# Shaping a minibinder against Yersinia EvgA

The target is the positive transcription regulator EvgA from Yersinia, or possibly one domain of it: MEVKQVIIQHPCAYTRISIERILKKTLNNESVNIASSVSSIADCHDHLVRFPVTHLVILNLHGEDYTSGDSLSLIVDWLRIHRPSCRVIVIANDFCLNLIKHYFHGVEQVQAVIAQNAPLSHFVTLLKRVFSKPVTPYKKQSYILSKRERTVLALLLQGKSNNDIAVYLQLSNKTISCHKRSAMGKLGIPTLQPMFMNVGIVTHLLNDLIAEV

The starting design is a 92-residue minibinder: HSEEELRRLFEALLRGFDLDDLILVLIMFVLYPVLKEKGKFERFARALGFTEEAIRAFEEIIEILEEAGYDEEEMYREFFRHILAYPARRGR

Modelled complex:
């Protein structure tokens, strides 16, 4: 079995040491090599570039200032292109957890987004499974509505039925339903509604605007 | 200078929201082109709890980013990173 190369990024040295110990215990010490243990995202990126193989990156995403999210996006986009089989686990503070889960929804390389205060047993369970499934190449899904999705949503807001829209655009009803589903997915409504109390209000307000037409 | 203006505008946008409601700003960003085209943006924003200050800041941020040459994906990332940083800036 190949030795798994792991990079750990977290600003707290005690936390990095704790993660190293958990990794070696959970995955067998001889099966894991901690290739790098770094404080900053910038150092993590530099080390990812230097090392020809990395199997797992454990990242701490903490909103310190306006540059942290930018750096994380660069690393995840970089990994998608240059290390497509590399897995990512994100550690985050509780107040950011659901925002980060939303940001990475559908990104197969991101195996988990976990709270920094998550129970140890949860982290161990994730690590036991982190290499059990292949990571398939994917096209990063856009959060931006396509022109067609915007047109369909705009026509719905004018009070047109699916059938009317299908006739108007010369598309099938199935295609209209797919555009609606894709638009709702990009808004995050199906995945966010259980996590955020106020997301259901968005659906209600959209329906009210449609009814008013 | 441009970066400092954006920080001020994001502060104005976000300060009226509880942390659990910050996701509504991202949802509004995705809907904005449709809602603006149909003249429904301000009504929808108020119903979601946006203040008049937040509505103004939202539109100004978009204008500034468009003038700076950001495409929609880049603007989404700017909104996301400011939202992500906001709780930590408030000591959370």
């Amino acid at each position: 079995m190949e030795v798994k190369q792991v990079i750990i990024q977290h600003p707290c040295a005690y936390t990095r040491i704790s993660i190293e110990r958990i990794l070696k215990k959970t995955l067998n010490n001889e099966s894991v090599n901690i290739a790098s243990s770094v404080s900053s995202i910038a150092d993590c990126h530099d080390h990812l570039v230097r090392f020809p193989v990395t199997h797992l990156v454990i990242l701490n995403l903490h909103g310190e200032d306006y540059t942290s999210g930018d750096s994380l996006s660069l690393i995840v986009d970089w990994l998608r292109i240059h290390r497509p089989s590399c897995r990512v686990i994100v550690i985050a503070n509780d107040f950011c957890l659901n925002l980060i889960k939303h940001y990475f929804h559908g990104v197969e390389q991101v195996q988990a987004v976990i709270a920094q205060n998550a129970p140890l047993s949860h982290f161990v369970t994730l690590l036991k499974r982190v290499f059990s499934k292949p990571v398939t190449p994917y096209k990063k899904q856009s959060y931006i509505l396509s022109k067609r999705e915007r047109t369909v949503l705009a026509l719905l807001l004018q009070g047109k039925s699916n059938n009317d829209i299908a006739v108007y655009l010369q598309l099938s009803n199935k295609t209209i339903s797919c555009h609606k589903r894709s638009a709702m997915g990009k808004l995050g409504i199906p995945t966010l509604q259980p996590m955020f109390m106020n997301v259901g209000i968005v659906t209600h307000l959209l329906n009210d605007l449609i009814a008013e037409v | 200078h441009s970066e400092e203006e954006l920080r001020r505008l994001f502060e104005a946008l976000l300060r009226g929201f509880d942390l659990d409601d910050l996701i509504l700003v991202l949802i509004m960003f995705v809907l904005y082109p449709v809602l603006k085209e149909k003249g429904k943006f301000e009504r929808f924003a108020r119903a979601l709890g946006f203040t008049e200050e937040a509505i103004r800041a939202f539109e100004e941020i978009i204008e500034i980013l468009e003038e700076a040459g950001y495409d929609e994906e880049e603007m989404y990332r700017e909104f996301f990173r400011h939202i992500l940083a906001y709780p930590a800036r408030r000591g959370r």

The site is largely helical. The binder's helix 5 lies along a hydrophobic patch that includes target Phe95, Leu99, Ile100 and Tyr103. Its helix 2 runs from that patch to target Arg150, Ala154 and Leu187, and both helices reach the target loop from Ser142 to Leu145.

Every structure and outcome here comes from computation, and none from experiment. Each step makes replacements in the parent, the best design up to that point.

## 1. I23V + K38T + P87A

What comes of making three side chains smaller? Predicted affinity increases, and this becomes the parent. Binder Val23 keeps isoleucine's contacts with target Leu99, His102 and Leu192 and adds Met195. Binder Thr38 holds target Ala154 but gives up Gln158, while binder Ala87 loosens its contact with target Phe95. Removing a proline may steady helix 5, though no single replacement can be credited.

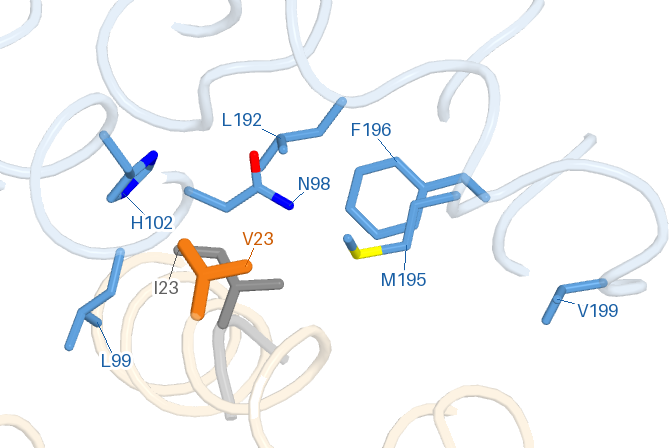
I23V near target Leu99, His102, Leu192 and Met195, with the old side chain gray, the new one orange and target residues blue. In every panel, a dashed line is a polar contact in that particular model; the description keeps to bonds found in a majority of the models.

## 2. I27M + L84P + R92F

How do methionine, proline and phenylalanine fare together? The calculation strongly disfavors them and finds no reliable binding arrangement. In the parent, binder Ile27 rests on target Leu187, Leu192 and Phe196, binder Leu84 on target Tyr66, Cys96, Leu99 and Ile100, and binder Arg92 just brushes target Glu64. Proline plausibly removes hydrophobic packing and disrupts helix 5 at once.

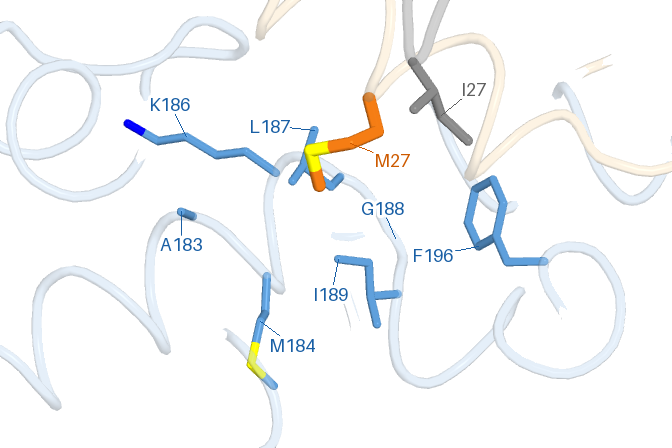
I27M, laid onto the parent's pose, near target Lys186, Leu187 and Phe196.

## 3. V34M + E73S

What if one side chain lengthens while another shortens? Predicted affinity decreases. Binder Met34 retains target Leu153 and Ala154, trading Arg150 for Leu157. Binder Glu73 hydrogen-bonds to target Ser142 and the Tyr143 backbone, whereas serine only grazes Ile144. Losing that hold on the loop may account for the decline.

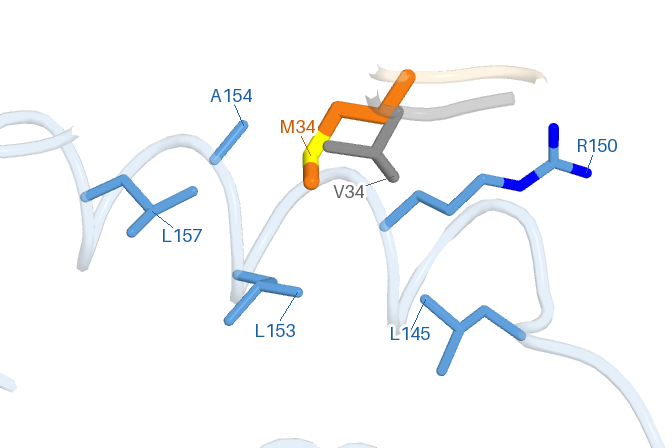
V34M beside target Arg150, Leu153, Ala154 and Leu157.

## 4. T38S + F80R

What happens when a methyl group goes and a ring gives way to a charge? The pair is predicted to be severely deleterious, leaving no dependable pose. The parent's Thr38 touches target Ala154, and its Phe80 sits among target Leu72, Leu99 and Tyr103. Burying arginine in such nonpolar surroundings is the likelier problem.

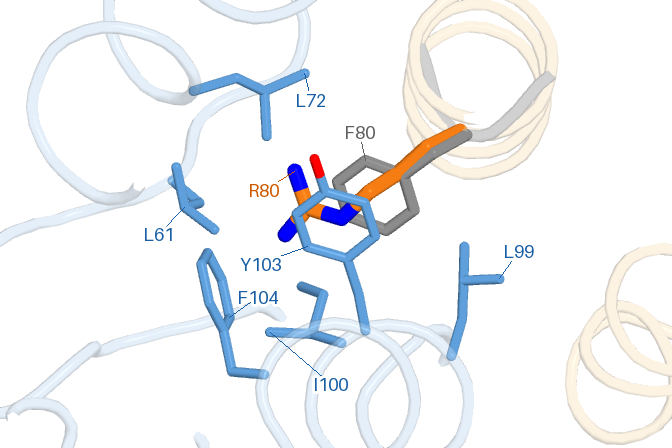
F80R, laid onto the parent's pose, near target Leu72, Leu99 and Tyr103.

## 5. D20F + V34D + G91W

And two new aromatics with a new acid? Predicted affinity falls steeply. Binder Phe20 finds no lasting partner, though binder Trp91 reaches target Phe95. Binder Asp34 forms a salt bridge with target Arg150 but abandons Leu153 and Ala154, and binder Glu72 loses its own bridge to that arginine. The result seems to be a relocated ion pair, paid for with nonpolar packing.

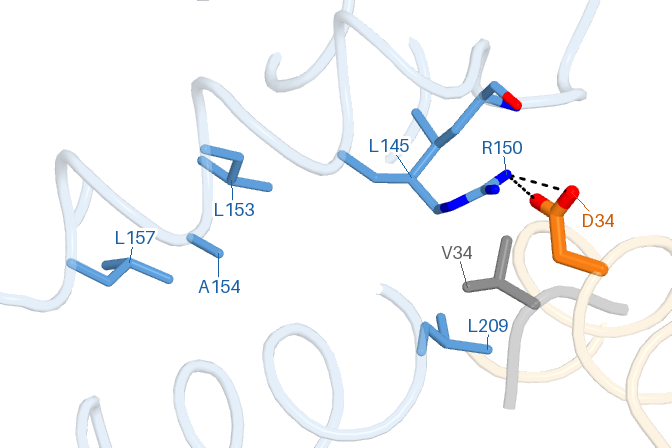
V34D among target Arg150, Leu153, Ala154 and Leu209.

## 6. L24V + Y76R + L84N + A87K

How does a more polar helix 5 fare, alongside a shorter side chain in helix 2? It is heavily disfavored by the calculation, and the complex cannot be placed with confidence. The parent sets Leu24 against target Met195 and Phe196, Tyr76 against target Tyr103 and Tyr143, and Leu84 into the hydrophobic patch. Lysine also puts a charge where binder Ala87 skims target Phe95. Probably too much nonpolar surface disappears at once.

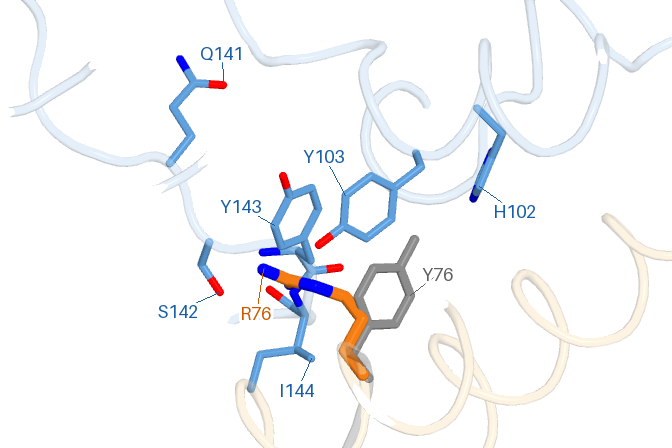
Y76R, laid onto the parent's pose, near target Tyr103, Tyr143 and Ile144.

## 7. V30N + E72D

What about an amide for a valine, together with a shorter acid? The change is predicted to be beneficial and gives the new parent. Binder residue 30 exchanges packing on target Leu145 and Leu187 for a hydrogen bond to the Tyr143 backbone. Binder Asp72 stays on target Ile144, without the Arg150 salt bridge in this model. A loop can expose unpaired backbone groups, which may be why asparagine suits this spot.

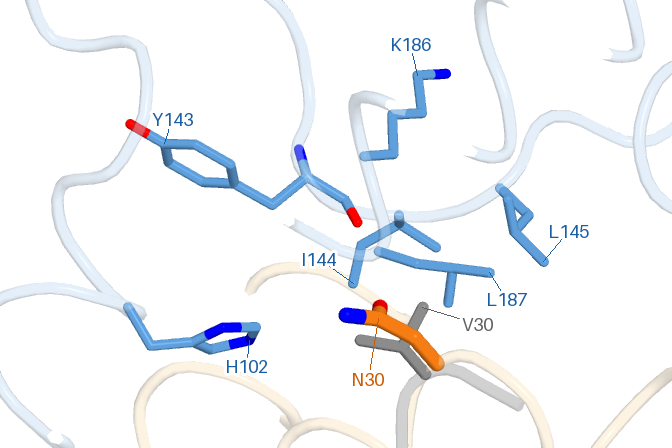
V30N beside target Tyr143, Ile144, Leu145 and Leu187.

## 8. D72N + R77K

Do two modest replacements in helix 5 matter? They are predicted to be neutral, so the parent stays. Binder Asn72 touches target Ile144 as aspartate does. Binder residue 77 leaves its salt bridge with target Asp70 and lies on Tyr143, near the like charge of Lys140. Meanwhile binder Tyr76 gains a hydrogen bond to target His102, so gains and losses may cancel.

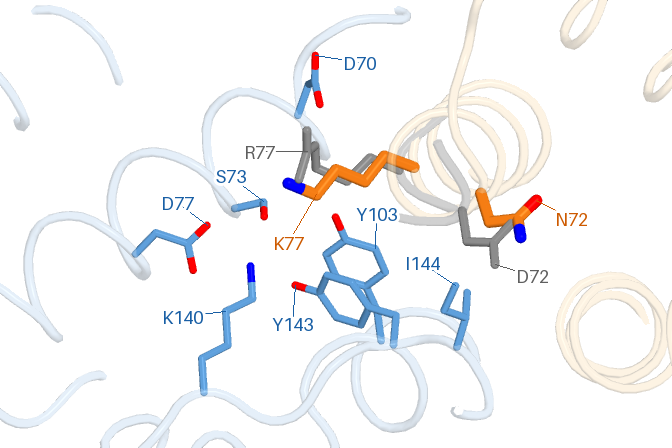
R77K and D72N near target Asp70, Lys140, Tyr143 and Ile144.

## 9. L19I + L22V + F29M + L31R

What follows from four replacements along helix 2? Predicted affinity drops sharply, with no trustworthy pose. In the parent, Leu19, Phe29 and Leu31 meet target Phe95, Ile144 and Leu187 respectively, while Leu22 grazes target Leu99. Arginine facing a leucine is the most evident mismatch, although two more β-branched residues could also weaken the helix.

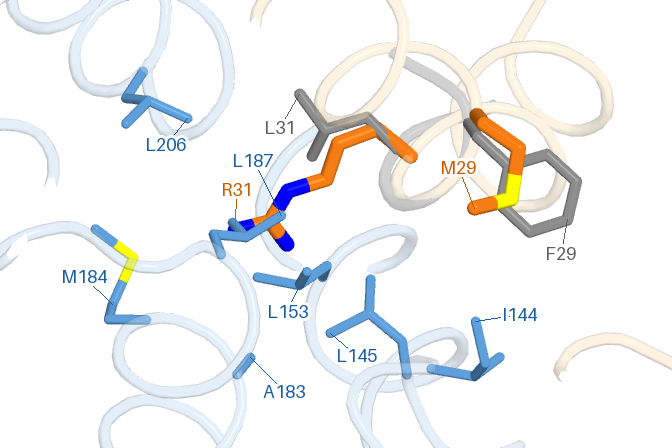
L31R and F29M, laid onto the parent's pose, near target Ile144, Leu145 and Leu187.

## 10. D21N + T38V + M75I + I83T

What do an amide and three β-branched side chains bring? The calculation favors the set, which is carried forward. Binder Val38 swaps threonine's hydroxyl for a methyl, keeping target Ala154 and exchanging Leu157 for Gln158. Binder Thr83 still touches target Leu99, while binder Asn21 and Ile75 make no consistent contact. Binder Tyr76 gains a hydrogen bond to target His102, and binder Phe80 reaches target Phe104. The benefit may therefore be partly indirect.

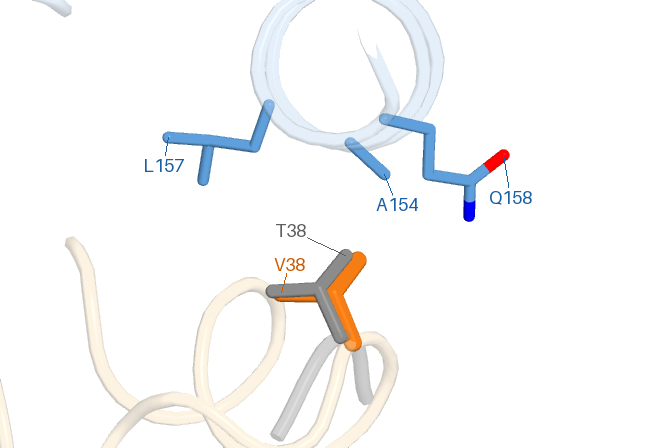
T38V beside target Ala154, Leu157 and Gln158.

## 11. L19V + V23K + G91N

How does helix 2 take a trimmed leucine and a new lysine, with asparagine added in helix 5? The combination is predicted to be deleterious. Binder Val19 scarcely reaches target Phe95, which binder Asn91 now touches. Binder Lys23 keeps target His102 but brings charge into a largely nonpolar neighborhood. The contacts just gained by binder Tyr76 and Phe80 vanish too, suggesting a looser fit.

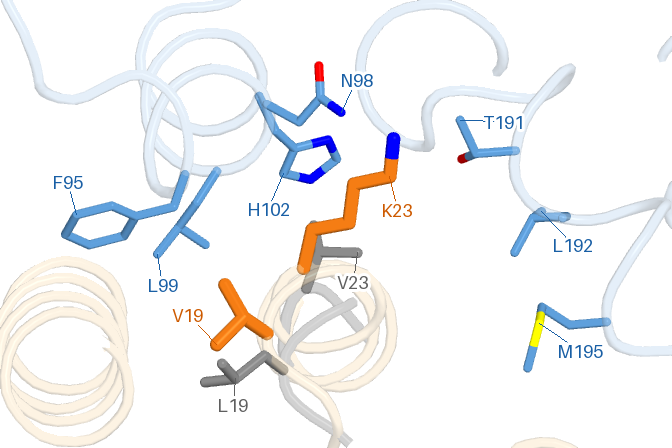
V23K and L19V near target Phe95, Leu99 and His102.

## 12. N30S + R43T + G91Y + R92K

What if three hydroxyl-bearing residues and a lysine come in? Predicted affinity decreases. In the present parent, Asn30 packs against target Ile144 and Leu145 and hydrogen-bonds to the Leu145 backbone. Serine appears too short to do the same. Binder Tyr91 gains target Phe95, binder Lys92 preserves a salt bridge to target Glu64, and binder Thr43 brushes target Ile201, evidently without making up the loss.

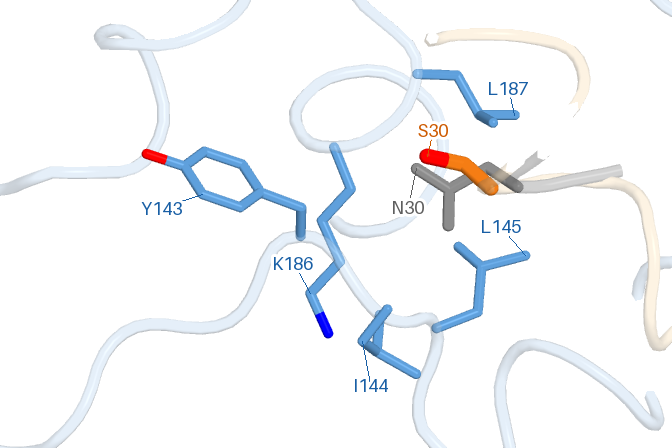
N30S beside target Tyr143, Ile144 and Leu145.

## 13. V34A + D72T + R77E

What does a charge reversal do alongside two small side chains? The calculation disfavors this variant. Binder Ala34 no longer reaches target Arg150, and binder Thr72 loses the salt bridge that Asp72 makes to it in this parent. Binder Glu77 turns from target Asp70 to hydrogen-bond with Tyr103 and Tyr143. Since step 8 tolerates losing the Asp70 bridge, the weaker hold on Arg150 may matter more.

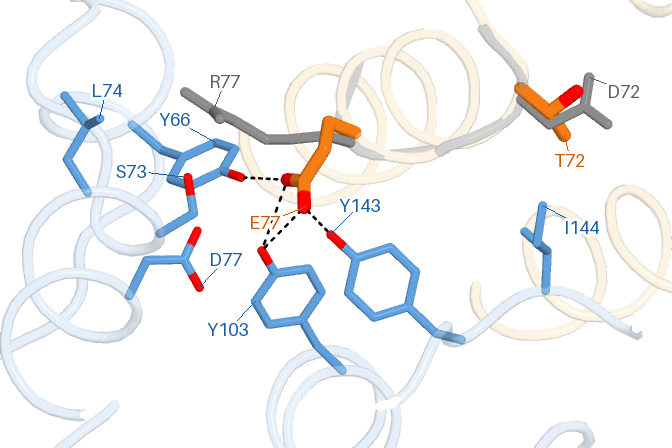
R77E and D72T near target Ser73, Tyr103, Tyr143 and Ile144.

## 14. L22P + L31F + R77H

How do three ring-containing residues fit? They are predicted to be highly deleterious. The binder shifts: its Pro22 meets target Leu99 and His102, its Phe31 leaves target Leu187 for Arg150, Leu206 and Leu209, and its His77 moves from target Asp70 to Tyr103 and Tyr143. Binder Val23 and Ile27 both lose target His102. Proline and the added bulk plausibly unseat helix 2.

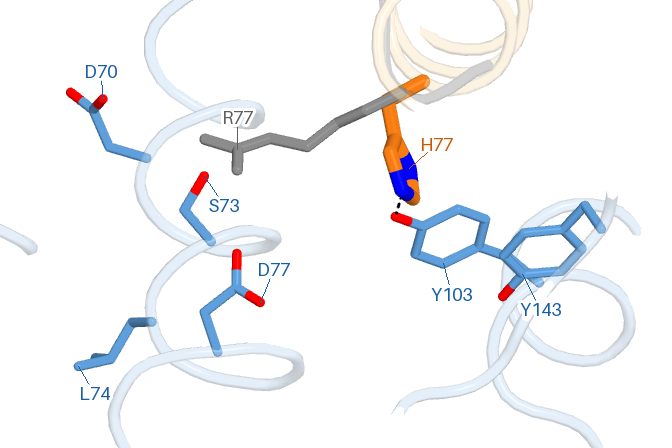
R77H among target Asp70, Tyr103 and Tyr143.

## 15. F80H + L84Y + G91S

What comes of adding polar groups at three places in helix 5? Predicted affinity decreases greatly. Binder Phe80 spans target Gly69, Ser73, Leu99, Ile100, Tyr103 and Phe104, of which histidine keeps only Tyr103. Binder Tyr84 hydrogen-bonds to the target Gly63 backbone but leaves Leu99, and binder Ser91 touches target Phe95. The hydrophobic patch seems poorly filled, and binder Asn30 also loses its backbone bond.

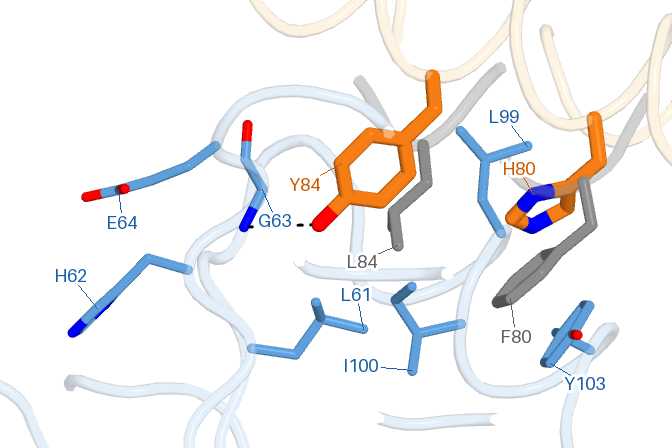
L84Y and F80H near target Gly63, Leu99, Ile100 and Tyr103.

## 16. F29Y + L31E + R77L + R81N

What happens when two arginines go while helix 2 gains an acid and a hydroxyl? The calculation strongly disfavors the result. Binder Tyr29 settles on target Ile144, and binder Asn81 hydrogen-bonds to target Asp70 and the backbone of Tyr66 and Gly69. But binder Leu77 cannot form a salt bridge, and binder Glu31 presses a charge against target Leu187. That mismatch may help explain why neighboring Asn30 releases the target loop.

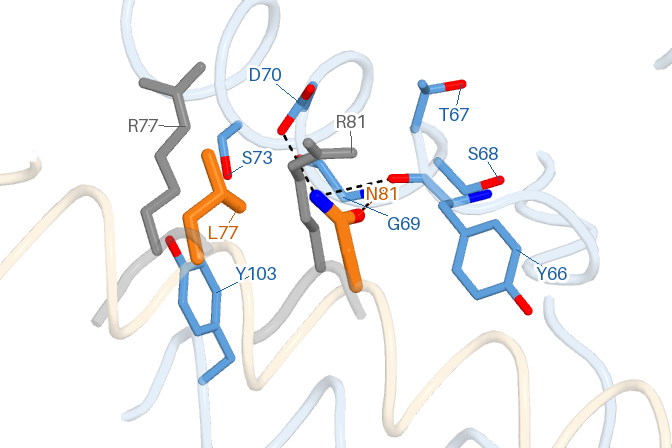
R81N and R77L near target Tyr66, Gly69 and Asp70.

## 17. L31Y + L84F + A88G

How do aromatics fare in place of two leucines, with a glycine for an alanine? Predicted affinity falls a long way. Binder Tyr31 keeps target Leu187 and adds Leu206. Binder Phe84 spreads toward target Leu61, His62 and Gly63 but loses Leu99, and binder Glu73 lets go of target Ser142 and Tyr143. The larger rings may displace the helices, while binder Gly88, hardly touching the target, may make helix 5 less stable.

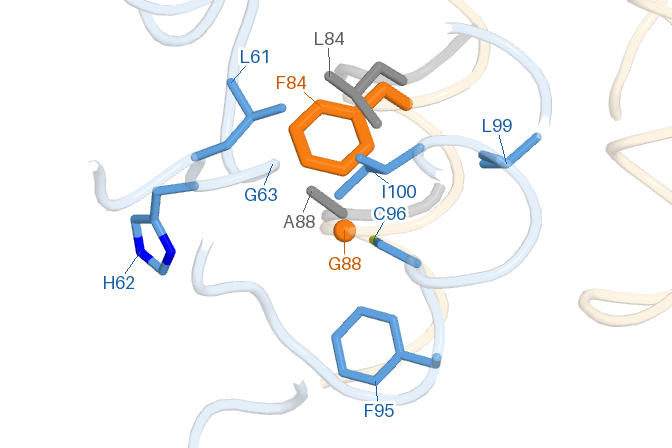
L84F and A88G near target Leu61, Gly63, Cys96 and Leu99.

## What the target asks of a binder

The best design is the product of step 10, which also carries the replacements from steps 1 and 7, with Val38 superseding Thr38. It has a confidently modelled interface and far higher predicted affinity than the start.

Its sequence is: HSEEELRRLFEALLRGFDLDNLVLVLIMFNLYPVLKEVGKFERFARALGFTEEAIRAFEEIIEILEEAGYDDEEIYREFFRHTLAYAARRGR

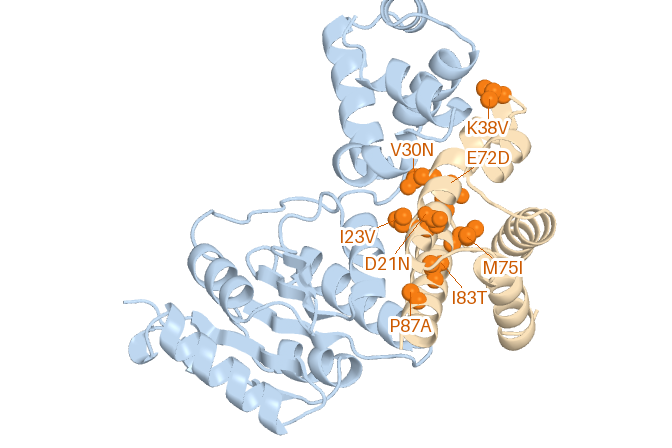
The final complex, with the target pale blue, the binder pale orange and side chains that differ from the start shown as orange spheres.

Since replacements always come in groups, preferences at single positions remain inferences. The predictions favor nonpolar side chains of matched size: binder Phe80 and Leu84 on the patch around target Leu99 and Ile100, binder Leu31 on target Leu187, and binder valines at 34 and 38 near target Ala154. Binder Leu19 covers target Phe95, while binder Val23 and Ile27 rest on target His102.

At the target's Ser142 to Leu145 loop, they favor polar groups that reach the backbone, as binder Asn30 and Glu73 do, with binder Tyr76 packed alongside. The salt bridges from binder Asp72 and Arg77 appear more negotiable.

The predictions argue against prolines within helices 2 and 5, charges facing hydrophobic surface, shorter side chains at binder positions 30 and 73, and aromatic rings at 31 and 84. New contacts are no guarantee of higher predicted affinity when they cost the binder its existing packing and backbone hydrogen bonds.